# Interface mutations in a minibinder for an MmyB-like ligand binding domain

The binder covered a patchwork of loops, helices and strand on the ligand binding domain of an MmyB-like transcription regulator from Streptosporangiaceae, a surface mixing nonpolar and charged side chains. All structures and outcomes described here were computed, not measured.

Target sequence: MVLDSIARALRLNQTERDHLFALAGPILVPVRRHAGAWQRVSPLTYELLDALERADIPACVFNHCLDILAANRPFWALHMRQDARPARDNSLPRFFFLDPDSRRLYLDWEHVATDVTAMLHFALGRHPDDPRLNELIGELLENEDFRRVWAAHHVYERASGTIAFHHPIVGDFSINYQLLRLPGDPEQFLFACTAAQGSLSASALKRLAKWAGTRGHPSHN

Starting binder, 67 residues: DEDYDFLRDFAALYLELNDFSEEDKRELYRLFDRFFREYRRRNGDFGNYLSFMFEFREIVDEFRRSR

Structure prediction before any mutation:
Amino acid sequence: MVLDSIARALRLNQTERDHLFALAGPILVPVRRHAGAWQRVSPLTYELLDALERADIPACVFNHCLDILAANRPFWALHMRQDARPARDNSLPRFFFLDPDSRRLYLDWEHVATDVTAMLHFALGRHPDDPRLNELIGELLENEDFRRVWAAHHVYERASGTIAFHHPIVGDFSINYQLLRLPGDPEQFLFACTAAQGSLSASALKRLAKWAGTRGHPSHN
Amino acid sequence: DEDYDFLRDFAALYLELNDFSEEDKRELYRLFDRFFREYRRRNGDFGNYLSFMFEFREIVDEFRRSR
Repeated sequence: MVLDSIARALRLNQTERDHLFALAGPILVPVRRHAGAWQRVSPLTYELLDALERADIPACVFNHCLDILAANRPFWALHMRQDARPARDNSLPRFFFLDPDSRRLYLDWEHVATDVTAMLHFALGRHPDDPRLNELIGELLENEDFRRVWAAHHVYERASGTIAFHHPIVGDFSINYQLLRLPGDPEQFLFACTAAQGSLSASALKRLAKWAGTRGHPSHN
Repeated sequence: DEDYDFLRDFAALYLELNDFSEEDKRELYRLFDRFFREYRRRNGDFGNYLSFMFEFREIVDEFRRSR
């Protein structure tokens, strides 16, 4: 009610209104989490992903279940994926524990697996009744590697780290990442990758970004 | 078709990074096309493309050794 009046007085567009309401929700009325309600990515967030793409920075937005909600083309190139793939392929935990290719892509698979499960434990603590989260964990518990890593019971949110890749195209390299909460969307997180300027890893990211920029170019003979 | 365009672009990058001659690239693209058709026939889809590209690297390595 009051937020609606403020939005009208300020002549906010829909994106600005969404940010205003999302920012104020926890203060005025506790936001009740619903399946699907948190899956909409703000147009301003897409603009940020586009800006990061122009800077050759692989980036995506994922939710507390680690579903990839949106990503830029360099991010998809880093993972050898396309936007148009089946929706179930957008789950990072499903890729990590159920797709054997994750073992080939991530050089230190155990380290990343620990981070993924720790974040799922953290999410479960915050969302114990979330149907999607419980369905995901139930499915993953059928996997032996997931059961093992899950049983270690690490619980945390990670804000930054390093991931080492064995990429089929550009070879071995490491990225540093930042994981940033989106203030207007508390269950959405921006994942952005960088590498030190002048490093071999920065060169690898630049090559992947160049390929991503030529996507759809008539490059075959 | 969409899978072909995606994988072909990655193959082109890989061959560029490995400094193959234009003559060798032409042959490797013929091998790529044959492998692409065989892979689709064998597997039905391409999934996340990682397995395809790792196998293509093996084909490139074998080509290099046979020279």

Binder helix 1 lay against target M80–Q82, I169, V170, R207 and W211. A binder loop met target M80–Q82 and D99, while helix 3 reached M80, F95, D101, R104, L105, H166, P168 and I169. Each design was made from the running best and compared with it. All mutations were in the binder.

## 1. F54Q

Given F54Q, the model expected essentially unaltered binding. In helix 3, F54 had rested against target R104, H166 and P168, whereas glutamine only grazed R104. Elsewhere, binder Y49 gained a backbone hydrogen bond with target M80, while F6 and S51 lost contacts. Why losing the ring cost so little was unclear. The starting design remained the running best.

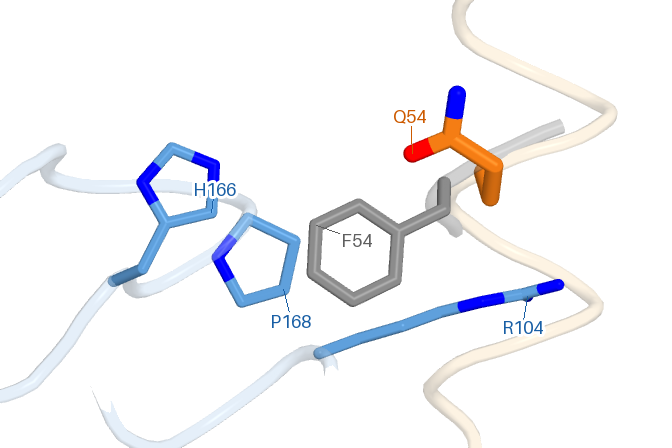
F54Q near target R104, H166 and P168, with the old side chain gray, the new one orange and target residues blue. In every panel, a dashed line is a polar contact in that particular model; the text follows the consensus of the predictions, so the two can differ.

## 2. E2L+Y4L+L17Y+L50K

Predicted binding after E2L+Y4L+L17Y+L50K was sharply reduced, and the binder could not be placed reliably. E2 and Y4 had contributed little contact, but L17 had met target I169, V170 and R207, and L50 had nestled among M80, F95, D101, L105 and P168. A lysine in that largely nonpolar site was a plausible liability, though not tested alone. The design was discarded.

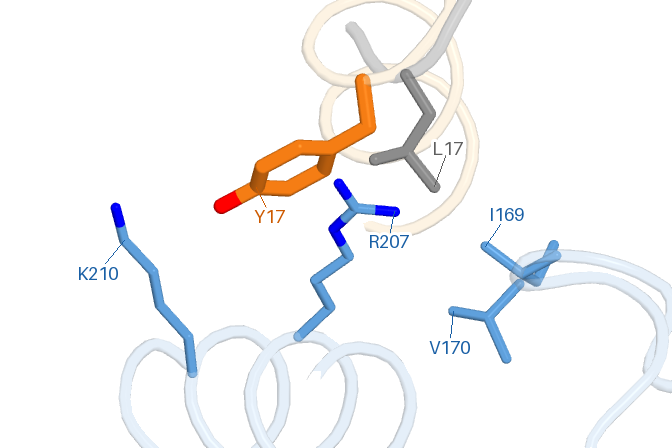
L17Y, overlaid on the running best's pose, near target I169, V170 and R207.

## 3. F6Y+D9N+N48Q+R57L

With F6Y+D9N+N48Q+R57L, engagement with the target was predicted to be impaired. Binder F6 had touched target M80–Q82 and W211, D9 had touched W211, N48 had hydrogen-bonded to D99, and R57 had leaned on P168. The new pose was too uncertain to assign blame, and the set was dropped.

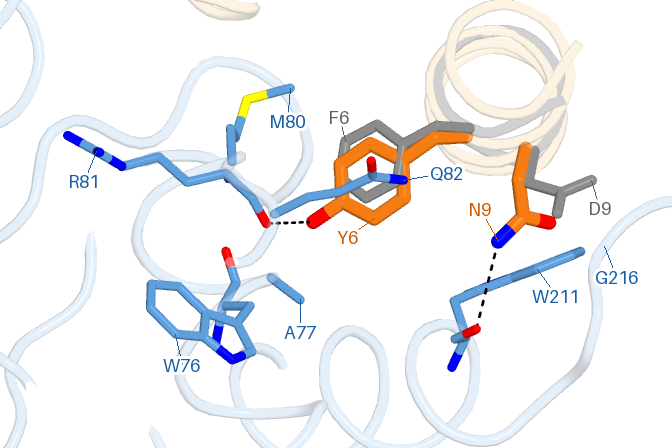
F6Y and D9N near target M80, R81, Q82 and W211.

## 4. F6V+Y49F+S51A+F54R

With F6V+Y49F+S51A+F54R in place, the modelled binder fell far short of the running best and had no dependable pose. The mutations removed the rings at positions 6 and 54, along with the hydroxyls of Y49 and S51, residues that had hydrogen-bonded to target Q82 and D101, respectively. Any of these losses could have mattered. None was kept.

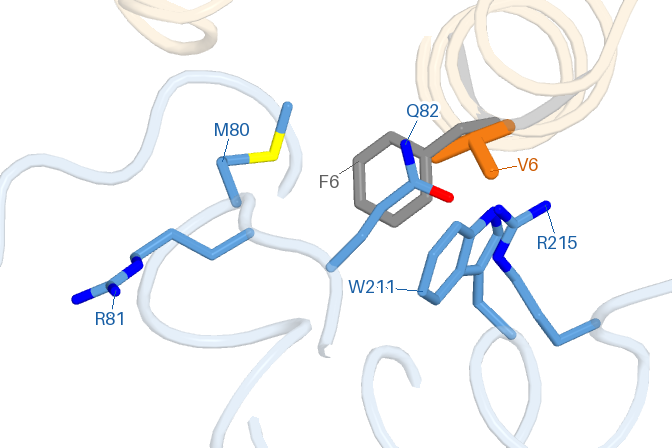
F6V, overlaid on the running best's pose, near target M80, R81, Q82 and W211.

## 5. F54N

F54N was predicted to destabilize the complex. Asparagine only brushed target R104 and P168 and lost H166. Binder E2 gained a salt bridge with target R85 and Y49 a backbone bond with M80, but F6, L17 and S51 each lost contact. The shorter amide may have filled the space less well than glutamine had. F54 was retained.

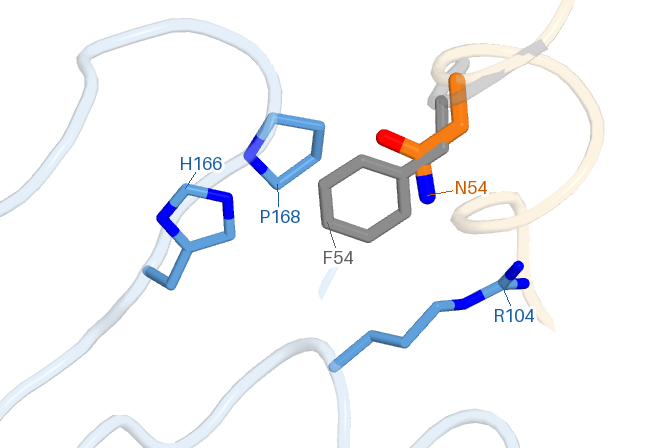
F54N near target R104, H166 and P168.

## 6. R8H

Given R8H, the model expected binding to stay about the same. Neither arginine nor histidine at this helix 1 position touched the target consistently, which probably explained the tolerance. The running best stood.

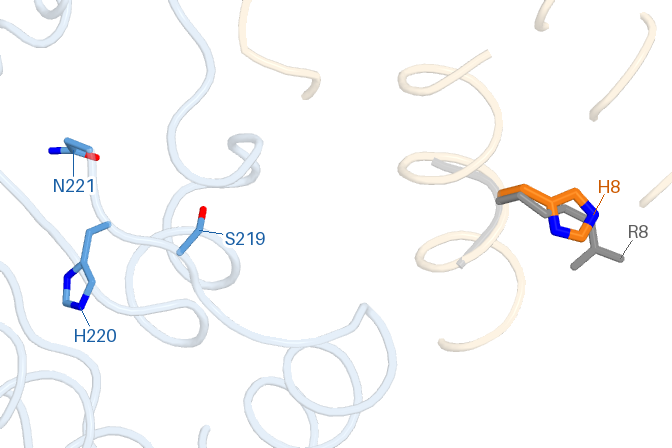
R8H with target S219, H220 and N221.

## 7. L50N

Computed binding after L50N was greatly reduced, and no reliable pose emerged. This mutation isolated the helix 3 leucine seated against target M80, F95, L105 and P168. An amide there would offer less nonpolar surface and be costly to remove from water, suggesting that the site needed a hydrophobic anchor. Leucine stayed.

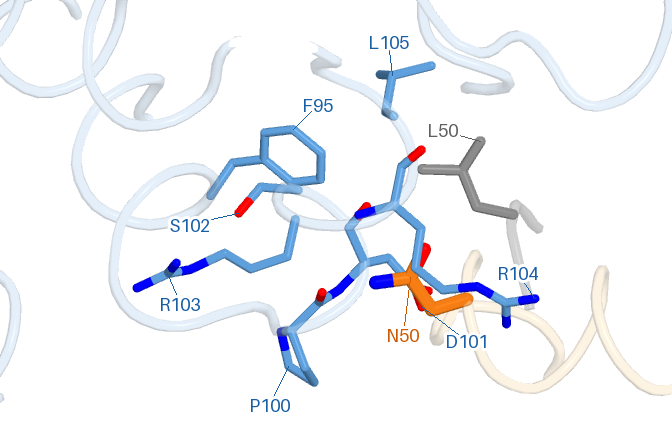
L50N, overlaid on the running best's pose, near target F95, D101 and L105.

## 8. F54Y

Once the binder took on F54Y, its predicted engagement was greatly enhanced. Tyrosine kept the ring's contacts with target R104, H166 and P168 and added hydrogen bonds to the backbone of R104 and H166. The ring probably held the hydroxyl at a reach that neither amide could match. Binder F6 lost target M80, and Y49 gained its backbone bond with M80, although that bond had also appeared without net benefit in designs 1 and 5. This design became the running best.

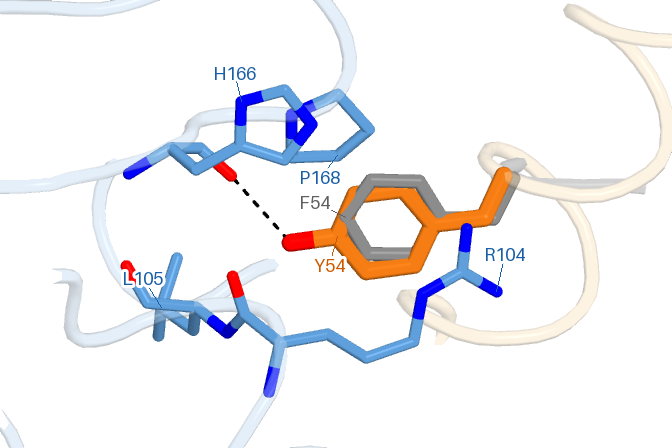
F54Y near target R104, L105, H166 and P168.

## 9. Y14Q+Y49K+Y54R+R57Y

Carrying Y14Q+Y49K+Y54R+R57Y, the binder was predicted to underperform the running best by a wide margin, and its placement was uncertain. Three interface tyrosines disappeared together: Y14 from target I169, Y49 from M80–Q82, and Y54 from its backbone partners. The new positive charges may also have been repelled by target R81 and R104. The set was rejected.

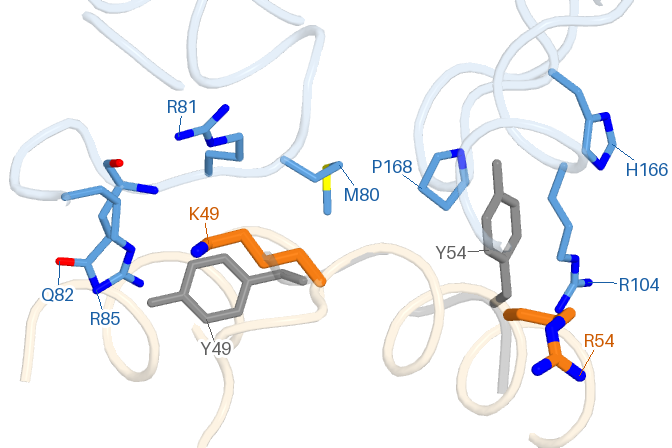
Y54R and Y49K, overlaid on the running best's pose, near target M80, R81, Q82, R104 and H166.

## 10. F6S+D9W+L50R+Y54E

F6S+D9W+L50R+Y54E strongly destabilized the modelled complex, leaving no trustworthy pose. Binder F6 had contacted target Q82, W211 and R215, and D9 had formed a salt bridge with R215. Both were replaced, while charges displaced L50 and Y54. Earlier single mutations made those last two changes likely contributors. Nothing was carried forward.

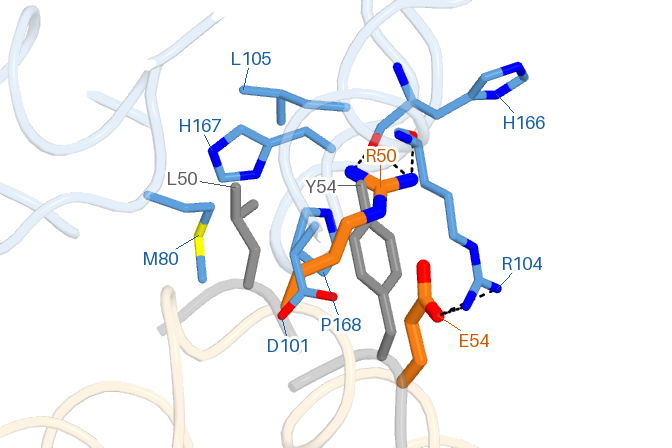
L50R and Y54E near target M80, D101, R104, L105, H166 and P168.

## 11. L50W

Given L50W, the model expected diminished binding. Tryptophan kept all of leucine's partners and also reached target H79 and H167. Binder F6 and G47 gained contacts, but Y49 lost its backbone bond with target M80 and its contact with R81. The bulky indole may have displaced the adjoining loop, suggesting that size mattered here as well as hydrophobicity. Leucine was again kept.

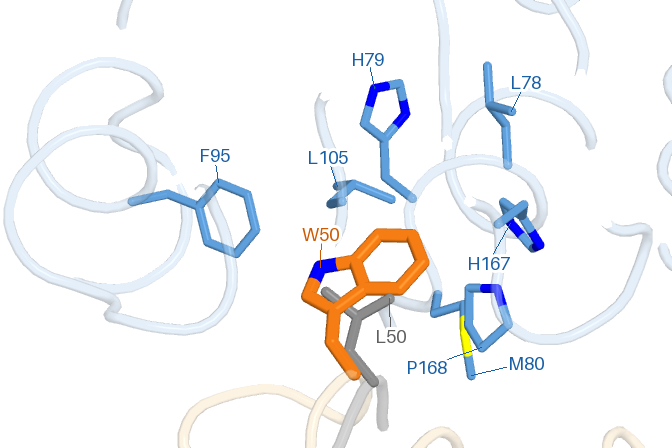
L50W near target H79, M80, F95, L105, H167 and P168.

## 12. F6Y

Predicted binding after F6Y was improved. Phenylalanine had lain against target Q82, W211 and R215. Tyrosine lay against R81, Q82 and R215 and hydrogen-bonded to the R81 backbone, the likely source of the gain. The setback in design 3 therefore probably reflected its other mutations or its earlier background. F6Y joined F54Y in the running best.

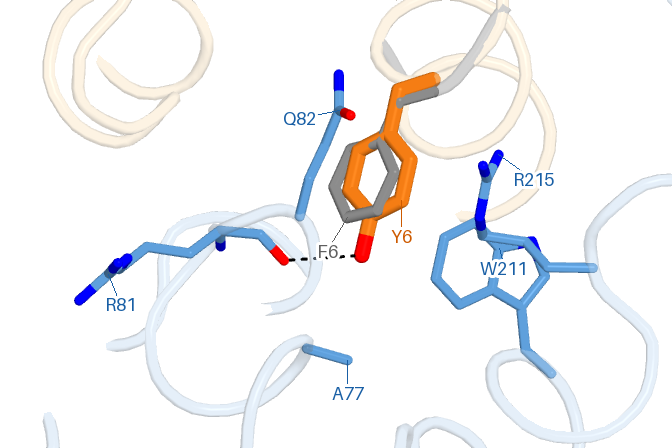
F6Y near target R81, Q82, W211 and R215.

## 13. D5N+F10L+G47D+S51Y

With D5N+F10L+G47D+S51Y, the binder's engagement was expected to be enhanced. Positions 5 and 47 still only skimmed target R215 and R81, respectively. L10 kept target I169 and W211 but gave up A77 and M80. At position 51, ring contact replaced a hydrogen bond to target D101, and Y54's bond to the R104 backbone showed up anew. The contacts did not clearly explain the gain, and no mutation could be credited alone. All four were carried forward.

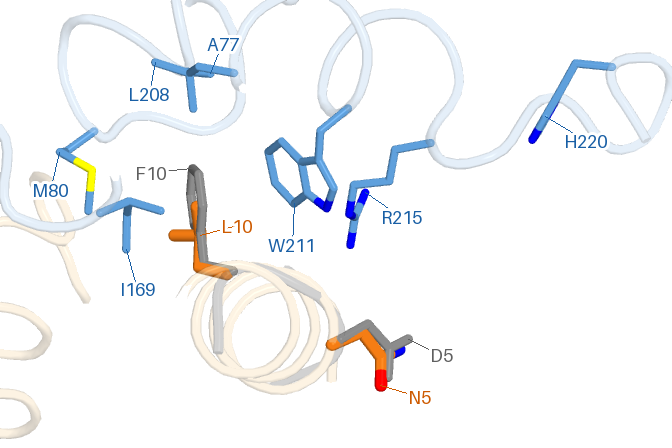
F10L and D5N near target A77, M80, I169, W211 and R215.

## 14. N5A+D9R+Y14H+F46H

With N5A+D9R+Y14H+F46H in place, the modelled binder trailed far behind the running best and could not be positioned with confidence. D9R put a like charge where aspartate had paired with target R215, one possible cause. Y14H also made the residue against target I169 smaller and more polar, while F46 had bonded to target R85 through its backbone. The design was set aside.

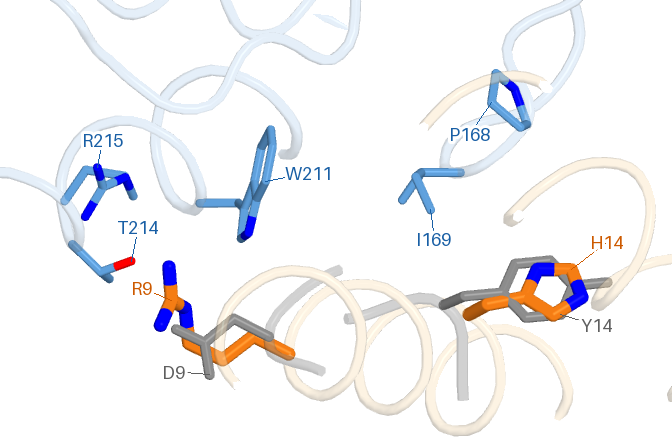
D9R and Y14H near target I169, W211 and R215.

## 15. E16L

E16L was predicted to destabilize the complex severely. Neither side chain at this helix 1 position made lasting contact with the target, and the only loss was D9's packing against target R215. The contacts did not account for so large an effect. E16 was retained.

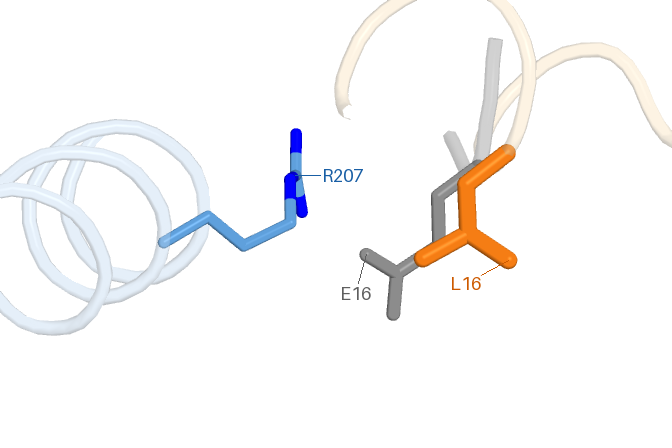
E16L with target R207.

## Final design and target preferences

The best overall was design 13, carrying D5N+F6Y+F10L+G47D+S51Y+F54Y. It had a confidently modelled interface and was predicted to bind far better than the starting design.

Final binder: DEDYNYLRDLAALYLELNDFSEEDKRELYRLFDRFFREYRRRNGDFDNYLYFMYEFREIVDEFRRSR

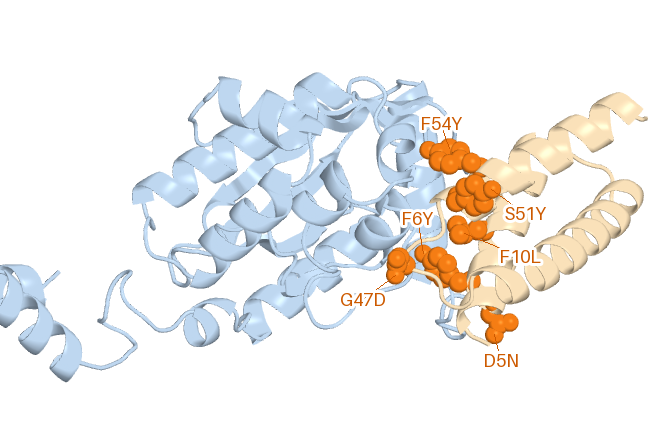
The final complex, with the target pale blue, the binder pale orange and side chains that differ from the start as orange spheres.

The predictions most clearly favored tyrosines at binder positions 54 and 6, combining ring packing with hydrogen bonds to the target backbone at R104 and H166, and at R81, respectively. At position 50 they favored leucine, a medium-sized hydrophobe, against target M80, F95, L105 and P168.

Other contacts in the favored design were not tested individually. Binder L10, L13, Y14, L17 and M53 supplied nonpolar surface around target I169, D9 supplied an acid for R215, and N48 and Y49 hydrogen-bonded to D99 and Q82.

The predictions argued against polar or oversized residues at position 50, asparagine at 54 and, for unexplained reasons, leucine at 16. Charges at 50 or 54 and arginine at 9 were also disfavored, though only in combination with other mutations.